# Swaps in a minibinder against a Naegleria rhodanese domain-containing protein

The target is a rhodanese domain-containing protein from Naegleria.

Target sequence: MAKLITKQELSSLLQTNPSHVVLLDVREPSEYTSSDLPAIHSSAHNIPINTLKEAFHLNDTEFKNKYGFEKPKPTDSIVCYCKLGGRAQKATDTLAELGYENVRCFKGSASEWWSN

Starting binder: SIRRIERELRRLDRIRRRLQRRIRRIDRRVKILRRLHKILERRGDPRARIVDRIILRLADIDDQLSYMLAGVQNRMRELEERLRRLRGEPPANQ

Modelled complex:
Amino acid sequence: MAKLITKQELSSLLQTNPSHVVLLDVREPSEYTSSDLPAIHSSAHNIPINTLKEAFHLNDTEFKNKYGFEKPKPTDSIVCYCKLGGRAQKATDTLAELGYENVRCFKGSASEWWSN
Amino acid sequence: SIRRIERELRRLDRIRRRLQRRIRRIDRRVKILRRLHKILERRGDPRARIVDRIILRLADIDDQLSYMLAGVQNRMRELEERLRRLRGEPPANQ
């Protein structure tokens, strides 16, 4: 069962304590760099859903070299999002299976974040 | 040859536009269904679960189309760069 975070909760967290959460955008790189539906926050790191499991099997040095940020520890707070929520749910499930204890899914994802 | 690349680019452009139209239709439908889902949730209506399942299925289709669209766009960029080299033009902007 995926743990969820609402837009309001995530917005509050990112406004007050962005360094307290690892924000993962699991969209394709072309989506992540697109101006049409931008990353929801500058702290977001892109790891596409199809490579996420492989990414998290890398050791800390390999992970940082490839992705440019520190590999999250199993106890770190992680929020996954994508475009519409489906990939984010898969990402949350994948990380939970790998032993990550504090992973939440932003189900509304970028589509909800930027909606008027 | 230059002609073959140009023909392939036109074919890929048609596929790209088709994928984009399908994605836009799904995005609009998801937006409407999310509003309905909120209404049903506030009322405690059990049909909220049915609407949520429909949204998830549409999100899966949208993901598949977006993956295909990214592949088409990448292939077009590759061919456009090959065309520039064959014509002796400088590389495209980054």

All structures and effects on binding described here are computed predictions, not measurements.

## Around target Leu84 and Arg87

Problem: What happens to the binder with leucine in place of Val30 and glycine in place of Ala59?

Solution: The calculation strongly disfavors this mutant and cannot place it reliably on the target. Both original residues, one on each of the binder's first two helices, rest against target Leu84. Leucine may crowd that spot, while glycine removes a methyl group and tends to loosen a helix. The starting design remains the current lead.

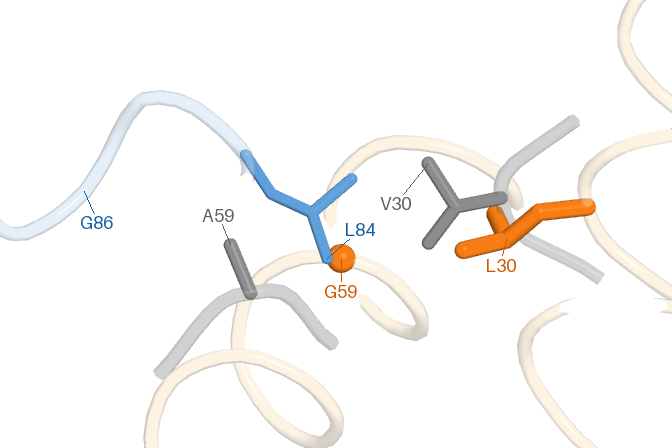
Leucine in place of Val30 and glycine in place of Ala59 near target Leu84 and Gly86, with old side chains gray, new ones orange and target residues blue. These views use one predicted model apiece and draw its polar contacts as dashes; the text counts only contacts that most of the models share.

Problem: How does the binder fare with lysine in place of Arg34 and serine in place of Ala70?

Solution: The calculation rates it about level, so neither swap is kept. Arg34 hydrogen-bonds to target Ser111 and the backbone of Leu84 and Gly108, which lysine only brushes. Binder Val30 and Asp60 also lose their contacts. In apparent compensation, binder Ser70 hydrogen-bonds to target Glu28, and binder Gln73 to target Ser30.

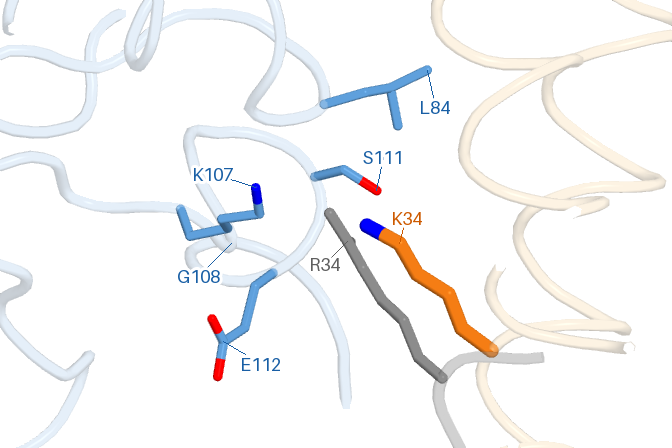
Lysine in place of Arg34, with target Leu84, Gly108 and Ser111.

Problem: What about asparagine in place of Arg34, isoleucine in place of Asp63 and alanine in place of Ser66?

Solution: This mutant is heavily disfavored and dropped, with no dependable docking. Isoleucine cannot reproduce Asp63's salt bridge to target Arg87, and asparagine may be too short to reach Arg34's partners. Ser66 only grazes target Glu31 and Lys83, so it seems to have less to lose.

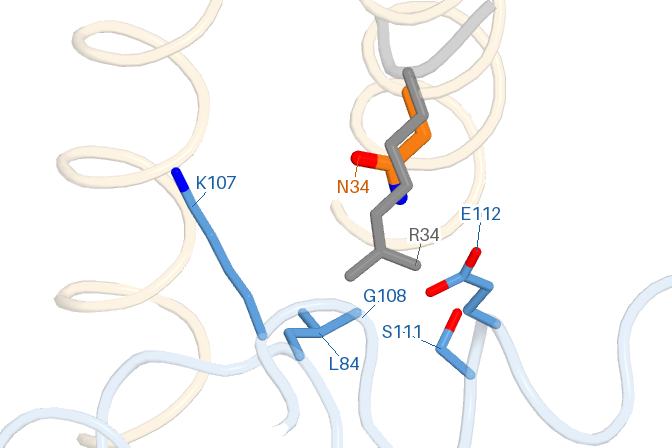
Asparagine in place of Arg34, overlaid on the earlier pose near target Leu84, Gly108 and Ser111.

Problem: How does the calculation treat isoleucine in place of Arg11, glutamate in place of Asp13 and valine in place of Ala59?

Solution: It strongly disfavors them, leaving the binder's position uncertain and the current lead unchanged. Of the three original residues, only Ala59 steadily touches the target, at Leu84. Valine is a chemically reasonable neighbor for leucine, so the contacts do not explain the result.

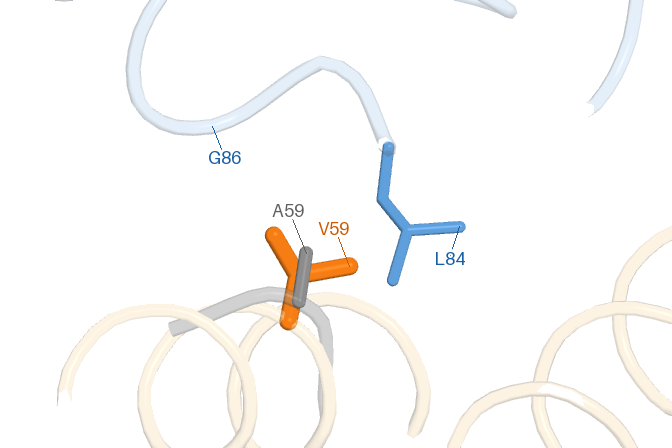
Valine in place of Ala59, with target Leu84 and Gly86.

Problem: What follows from alanine in place of Asp60, glutamine in place of Asp63 and leucine in place of Gln73?

Solution: The mutant is sharply disfavored and set aside, with no trustworthy complex. The two aspartates pair with target Lys90 and Arg87, respectively, while Gln73 skims target Ser30. Removing both negative charges from this basic patch is a plausible cause.

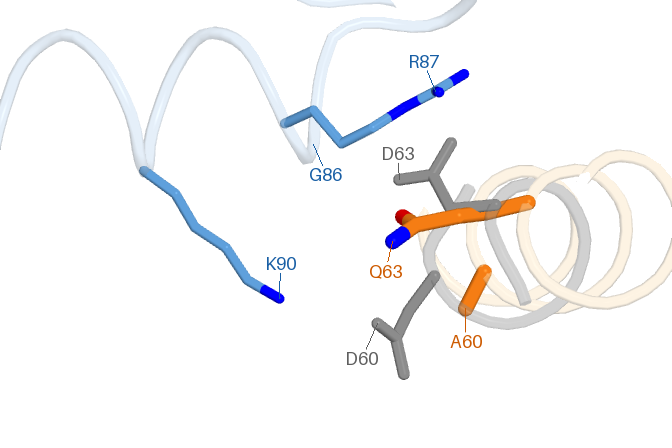
Glutamine in place of Asp63 and alanine in place of Asp60, with target Arg87 and Lys90.

Problem: How do lysine in place of Ala59, asparagine in place of Asp62 and arginine in place of Ala70 affect the design?

Solution: They are disfavored by a wide margin and discarded, and no reliable pose emerges. Asp62 lies against target Lys83 and Leu84 and forms a salt bridge with the lysine, which neutral asparagine cannot do. Lysine at 59 would also bring a long, charged chain to the nonpolar Leu84. All three swaps make the binder more positive, which probably suits this surface poorly.

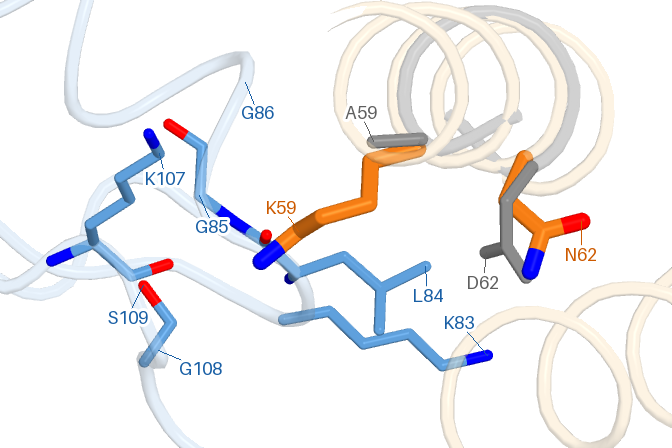
Asparagine in place of Asp62 and lysine in place of Ala59, overlaid on the earlier pose near target Lys83 and Leu84.

Problem: What is the effect of leucine in place of both Ala59 and Asp63?

Solution: The calculation strongly disfavors the pair and finds no convincing placement, so the current lead stays. Leucine may be too large for Ala59's spot beside target Leu84, and it cannot balance the charge of target Arg87. Every mutant so far that lacks Asp63 has fared this way, though always with other swaps present.

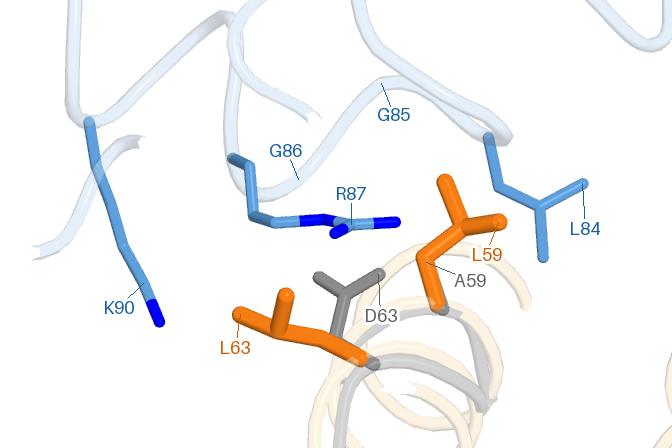
Leucine in place of Asp63 and Ala59, overlaid on the earlier pose near target Leu84 and Arg87.

## Binder positions 34 and 67

Problem: What comes of lysine in place of Arg34 with tryptophan in place of Tyr67?

Solution: The mutant is disfavored and not kept. Lysine again gives up arginine's hydrogen bonds, and where Tyr67 lies against target Glu28, tryptophan only grazes Glu28 and Asn50. This time no new bond appears to offset the losses.

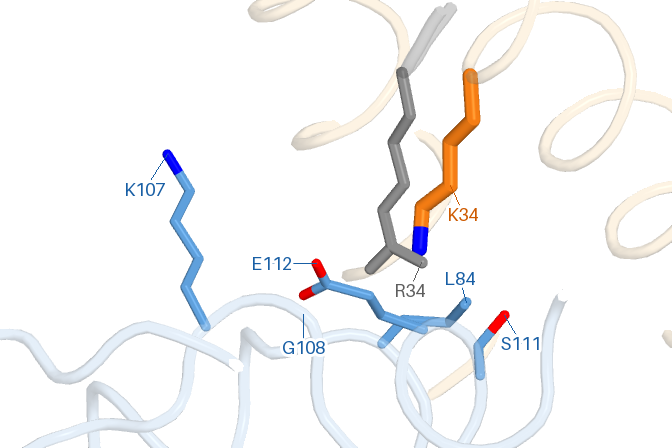
Lysine in place of Arg34, beside target Leu84, Gly108 and Ser111.

Problem: And lysine in place of Arg34, alanine in place of Tyr67 and glycine in place of Ala92?

Solution: The calculation disfavors these too, and the current lead holds. Lysine keeps just a faint touch on target Leu84, and alanine loses the tyrosine's contact with target Glu28. Position 92, in a binder loop, has no lasting target contact either way, so the other two swaps are the likelier causes.

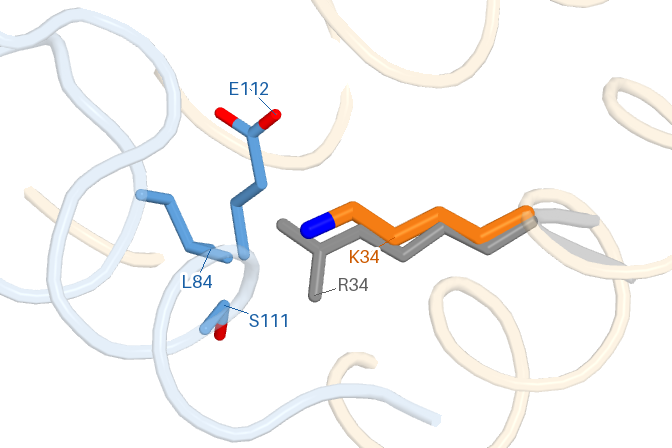
Lysine in place of Arg34, with the old binder overlaid on the new pose near target Leu84 and Ser111.

Problem: How does a mutant with phenylalanine in place of Arg34 and glutamate in place of Asp60 compare?

Solution: It is disfavored and left behind. The ring still lies on target Gly108 but has no groups to supply arginine's hydrogen bonds. Glutamate keeps Asp60's charge yet loses the salt bridge to target Lys90, a reminder that charge pairs also depend on geometry.

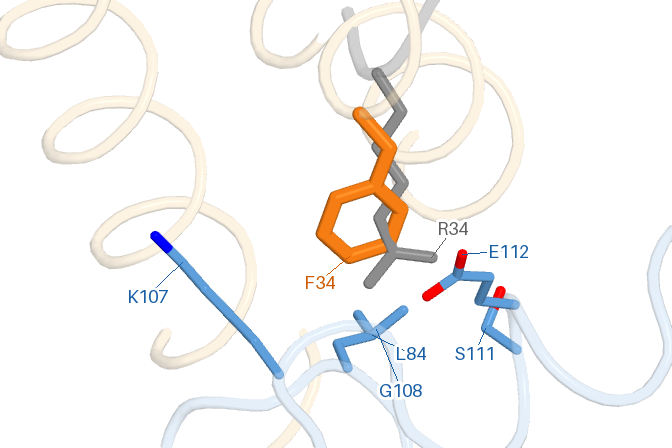
Phenylalanine in place of Arg34, with target Leu84, Gly108 and Ser111.

Problem: What do lysine in place of Leu56, valine in place of Ala59 and phenylalanine in place of Tyr67 do?

Solution: Together they are disfavored, so none is retained. Valine preserves the contact with target Leu84, and position 56 stays clear of the target. Phenylalanine, however, only skims target Glu28 and Asn50, and binder Arg34 loses its hold on target Gly108 and Ser111. These losses seem to outweigh a new hydrogen bond from binder Gln73 to target Ser30.

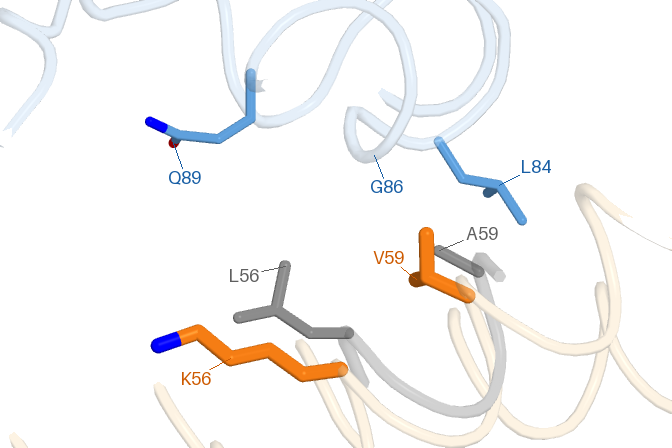
Valine in place of Ala59 and lysine in place of Leu56, with target Leu84, Gly86 and Gln89.

Problem: What is predicted for valine in place of Leu56 and tryptophan in place of both Tyr67 and Gln73?

Solution: The calculation disfavors the mutant, and the starting design is still the current lead. Trp67 does lie against target Glu28 here, but neither Val56 nor Trp73 steadily meets the target. Binder Val30 also slips off target Leu84, which may contribute.

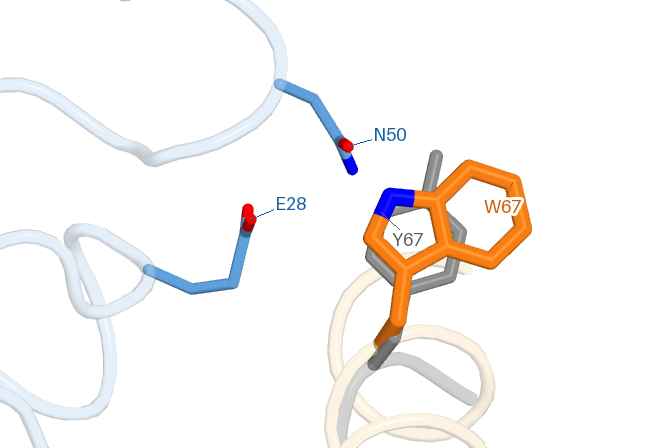
Tryptophan in place of Tyr67, with target Glu28 and Asn50.

## The faces of helices 1 and 2

Problem: What happens with phenylalanine in place of Ile23, glutamate in place of Asp27 and serine in place of Arg34?

Solution: These helix 1 swaps are heavily disfavored and dropped, with no dependable pose. Ile23 brushes target Lys83, and Asp27 forms a salt bridge with it. Larger side chains could disturb that arrangement, while serine is probably too short to bond with the target loop around Gly108.

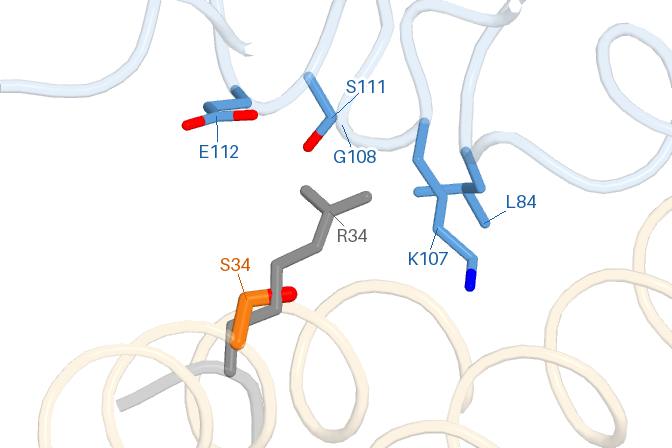
Serine in place of Arg34, with target Leu84, Gly108 and Ser111.

Problem: How does the binder respond to lysine in place of Arg34, tyrosine in place of Asp60 and arginine in place of Ser66?

Solution: The mutant is strongly disfavored, cannot be docked reliably and goes no further. Tyrosine removes the charge that pairs with target Lys90, and arginine would add a positive charge near target Lys83. Since other mutants with Lys34 still dock, suspicion falls mainly on those two swaps.

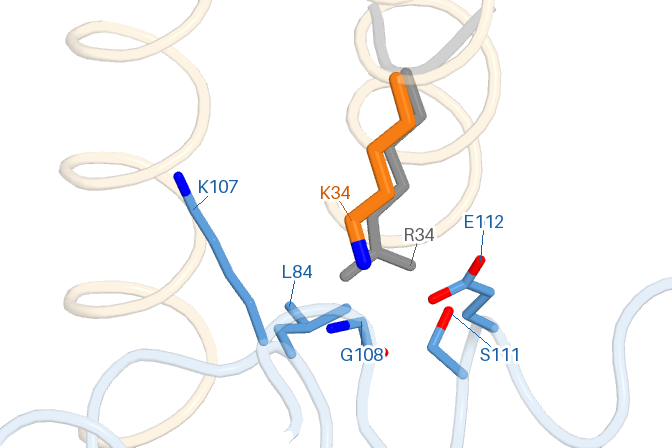
Lysine in place of Arg34, overlaid on the earlier pose near target Leu84, Gly108 and Ser111.

Problem: What results from lysine in place of Arg34, serine in place of Ala70 and glutamate in place of Gln73?

Solution: This mutant is favored by the calculation and becomes the current lead. Binder Ser70 hydrogen-bonds to target Glu28, and Glu73 to target Ser30. Lys34 makes only light contact, Val30 leaves target Leu84, and binder Asp52 and Asp60 lose their salt bridges to target Lys107 and Lys90.

The first two swaps alone came out level, which points to Glu73 as the useful addition. Glutamine also bonds to Ser30 in that earlier mutant, so the difference may be that a charged carboxylate accepts the hydrogen bond more strongly.

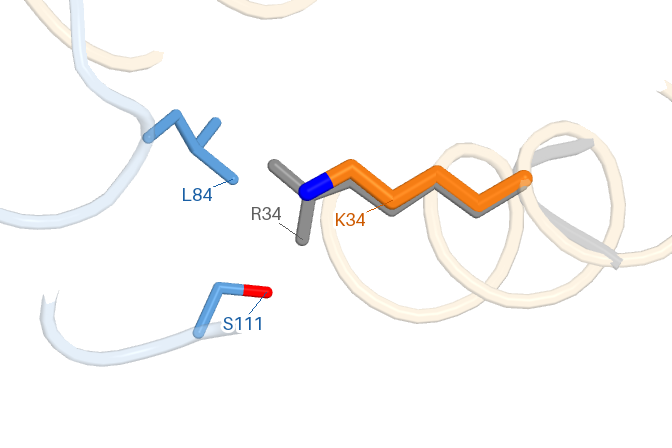
Lysine in place of Arg34, with the old binder overlaid on the new pose beside target Leu84 and Ser111.

Problem: What about asparagine in place of Asp62, phenylalanine in place of Tyr67 and aspartate in place of Glu73?

Solution: The calculation sharply disfavors all three together and gives no reliable complex, so the current lead stands. Asparagine would relieve Asp62's like-charge approach to target Glu31 but forfeit the salt bridge to Lys83. Tyr67, now resting on target Asn50, loses its hydroxyl, and the shorter aspartate may not reach target Ser30.

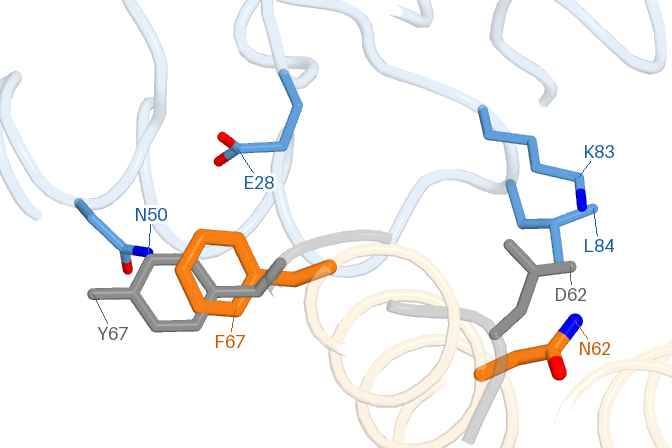
Asparagine in place of Asp62 and phenylalanine in place of Tyr67, with target Glu28, Asn50, Lys83 and Leu84.

Problem: How do valine in place of Ala59, glutamate in place of Ser66 and leucine in place of Tyr67 fare?

Solution: They are favored, and this mutant takes over as the current lead. Where serine only grazes the target, Glu66 forms a salt bridge with target Lys83 and lies against target Glu31 despite their like charges. Val59 maintains the contact with target Leu84, while Leu67 just brushes target Glu28 and Asn50. The added salt bridge is the likeliest benefit, though no mutant tests it alone.

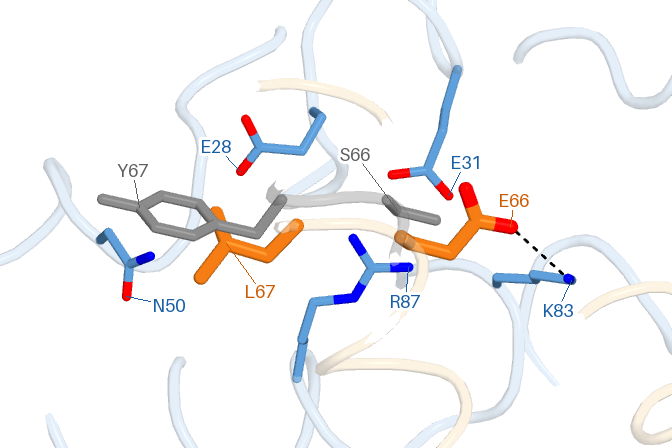
Glutamate in place of Ser66 and leucine in place of Tyr67, with target Glu28, Glu31, Asn50, Lys83 and Arg87.

Problem: What is the effect of isoleucine in place of Lys31 and arginine in place of Asp60?

Solution: The calculation favors the pair, and both are carried forward. Neither binder position steadily touches the target before or after, so any effect is presumably indirect. Binder Asp27 now packs against target Lys83 as Asp62 ceases to, Val30 returns to target Leu84, and Lys34 hydrogen-bonds to the Leu84 backbone. Helix 1 may simply sit better.

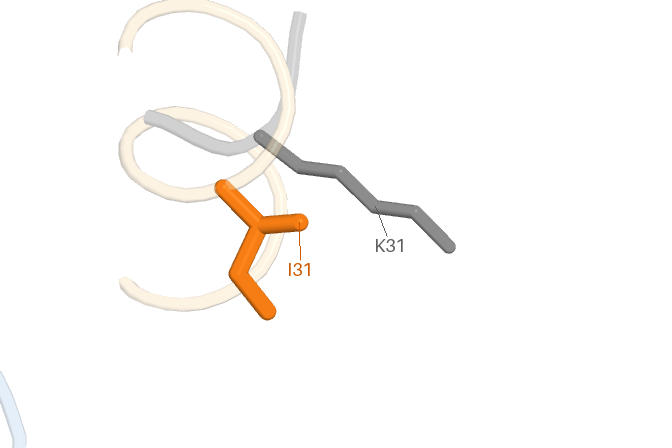
Isoleucine in place of Lys31, with no target residue close enough to be drawn.

## The whole interface

That last mutant is the best design overall, strongly favored over the start and modelled with a confident interface.

Final binder: SIRRIERELRRLDRIRRRLQRRIRRIDRRVIILKRLHKILERRGDPRARIVDRIILRLVRIDDQLELMLSGVENRMRELEERLRRLRGEPPANQ

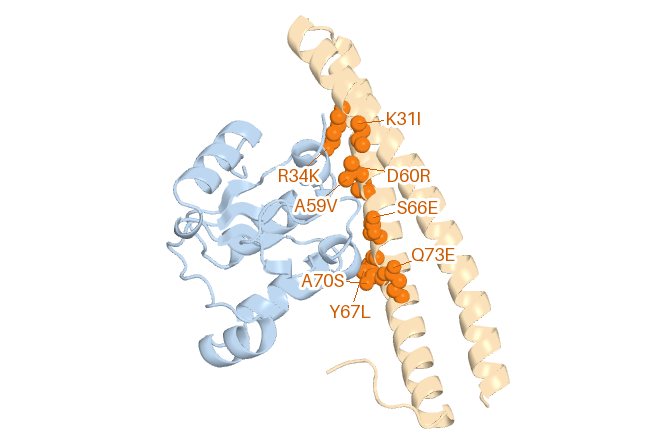
The final complex, with the target pale blue, the binder pale orange and side chains that differ from the start as orange spheres.

The predictions favor acidic side chains facing the target's basic residues: binder Asp27, Asp62 and Glu66 around Lys83, and Asp63 against Arg87. They favor modest nonpolar side chains on target Leu84, here Val30 and Val59, with a long hydrogen-bond donor at 34 reaching its backbone. Farther along helix 2, they favor Ser70 and Glu73 as partners for target Glu28 and Ser30. The starting salt bridges to target Lys90 and Lys107 appear dispensable, as does an aromatic ring at binder position 67.

The swaps to avoid, by these predictions, are those that neutralize Asp62 or Asp63, shorten position 34 to asparagine or serine, put glycine, leucine or lysine at 59, or put arginine at 66. Each was tried only alongside other swaps, so these cautions are inferences from combinations.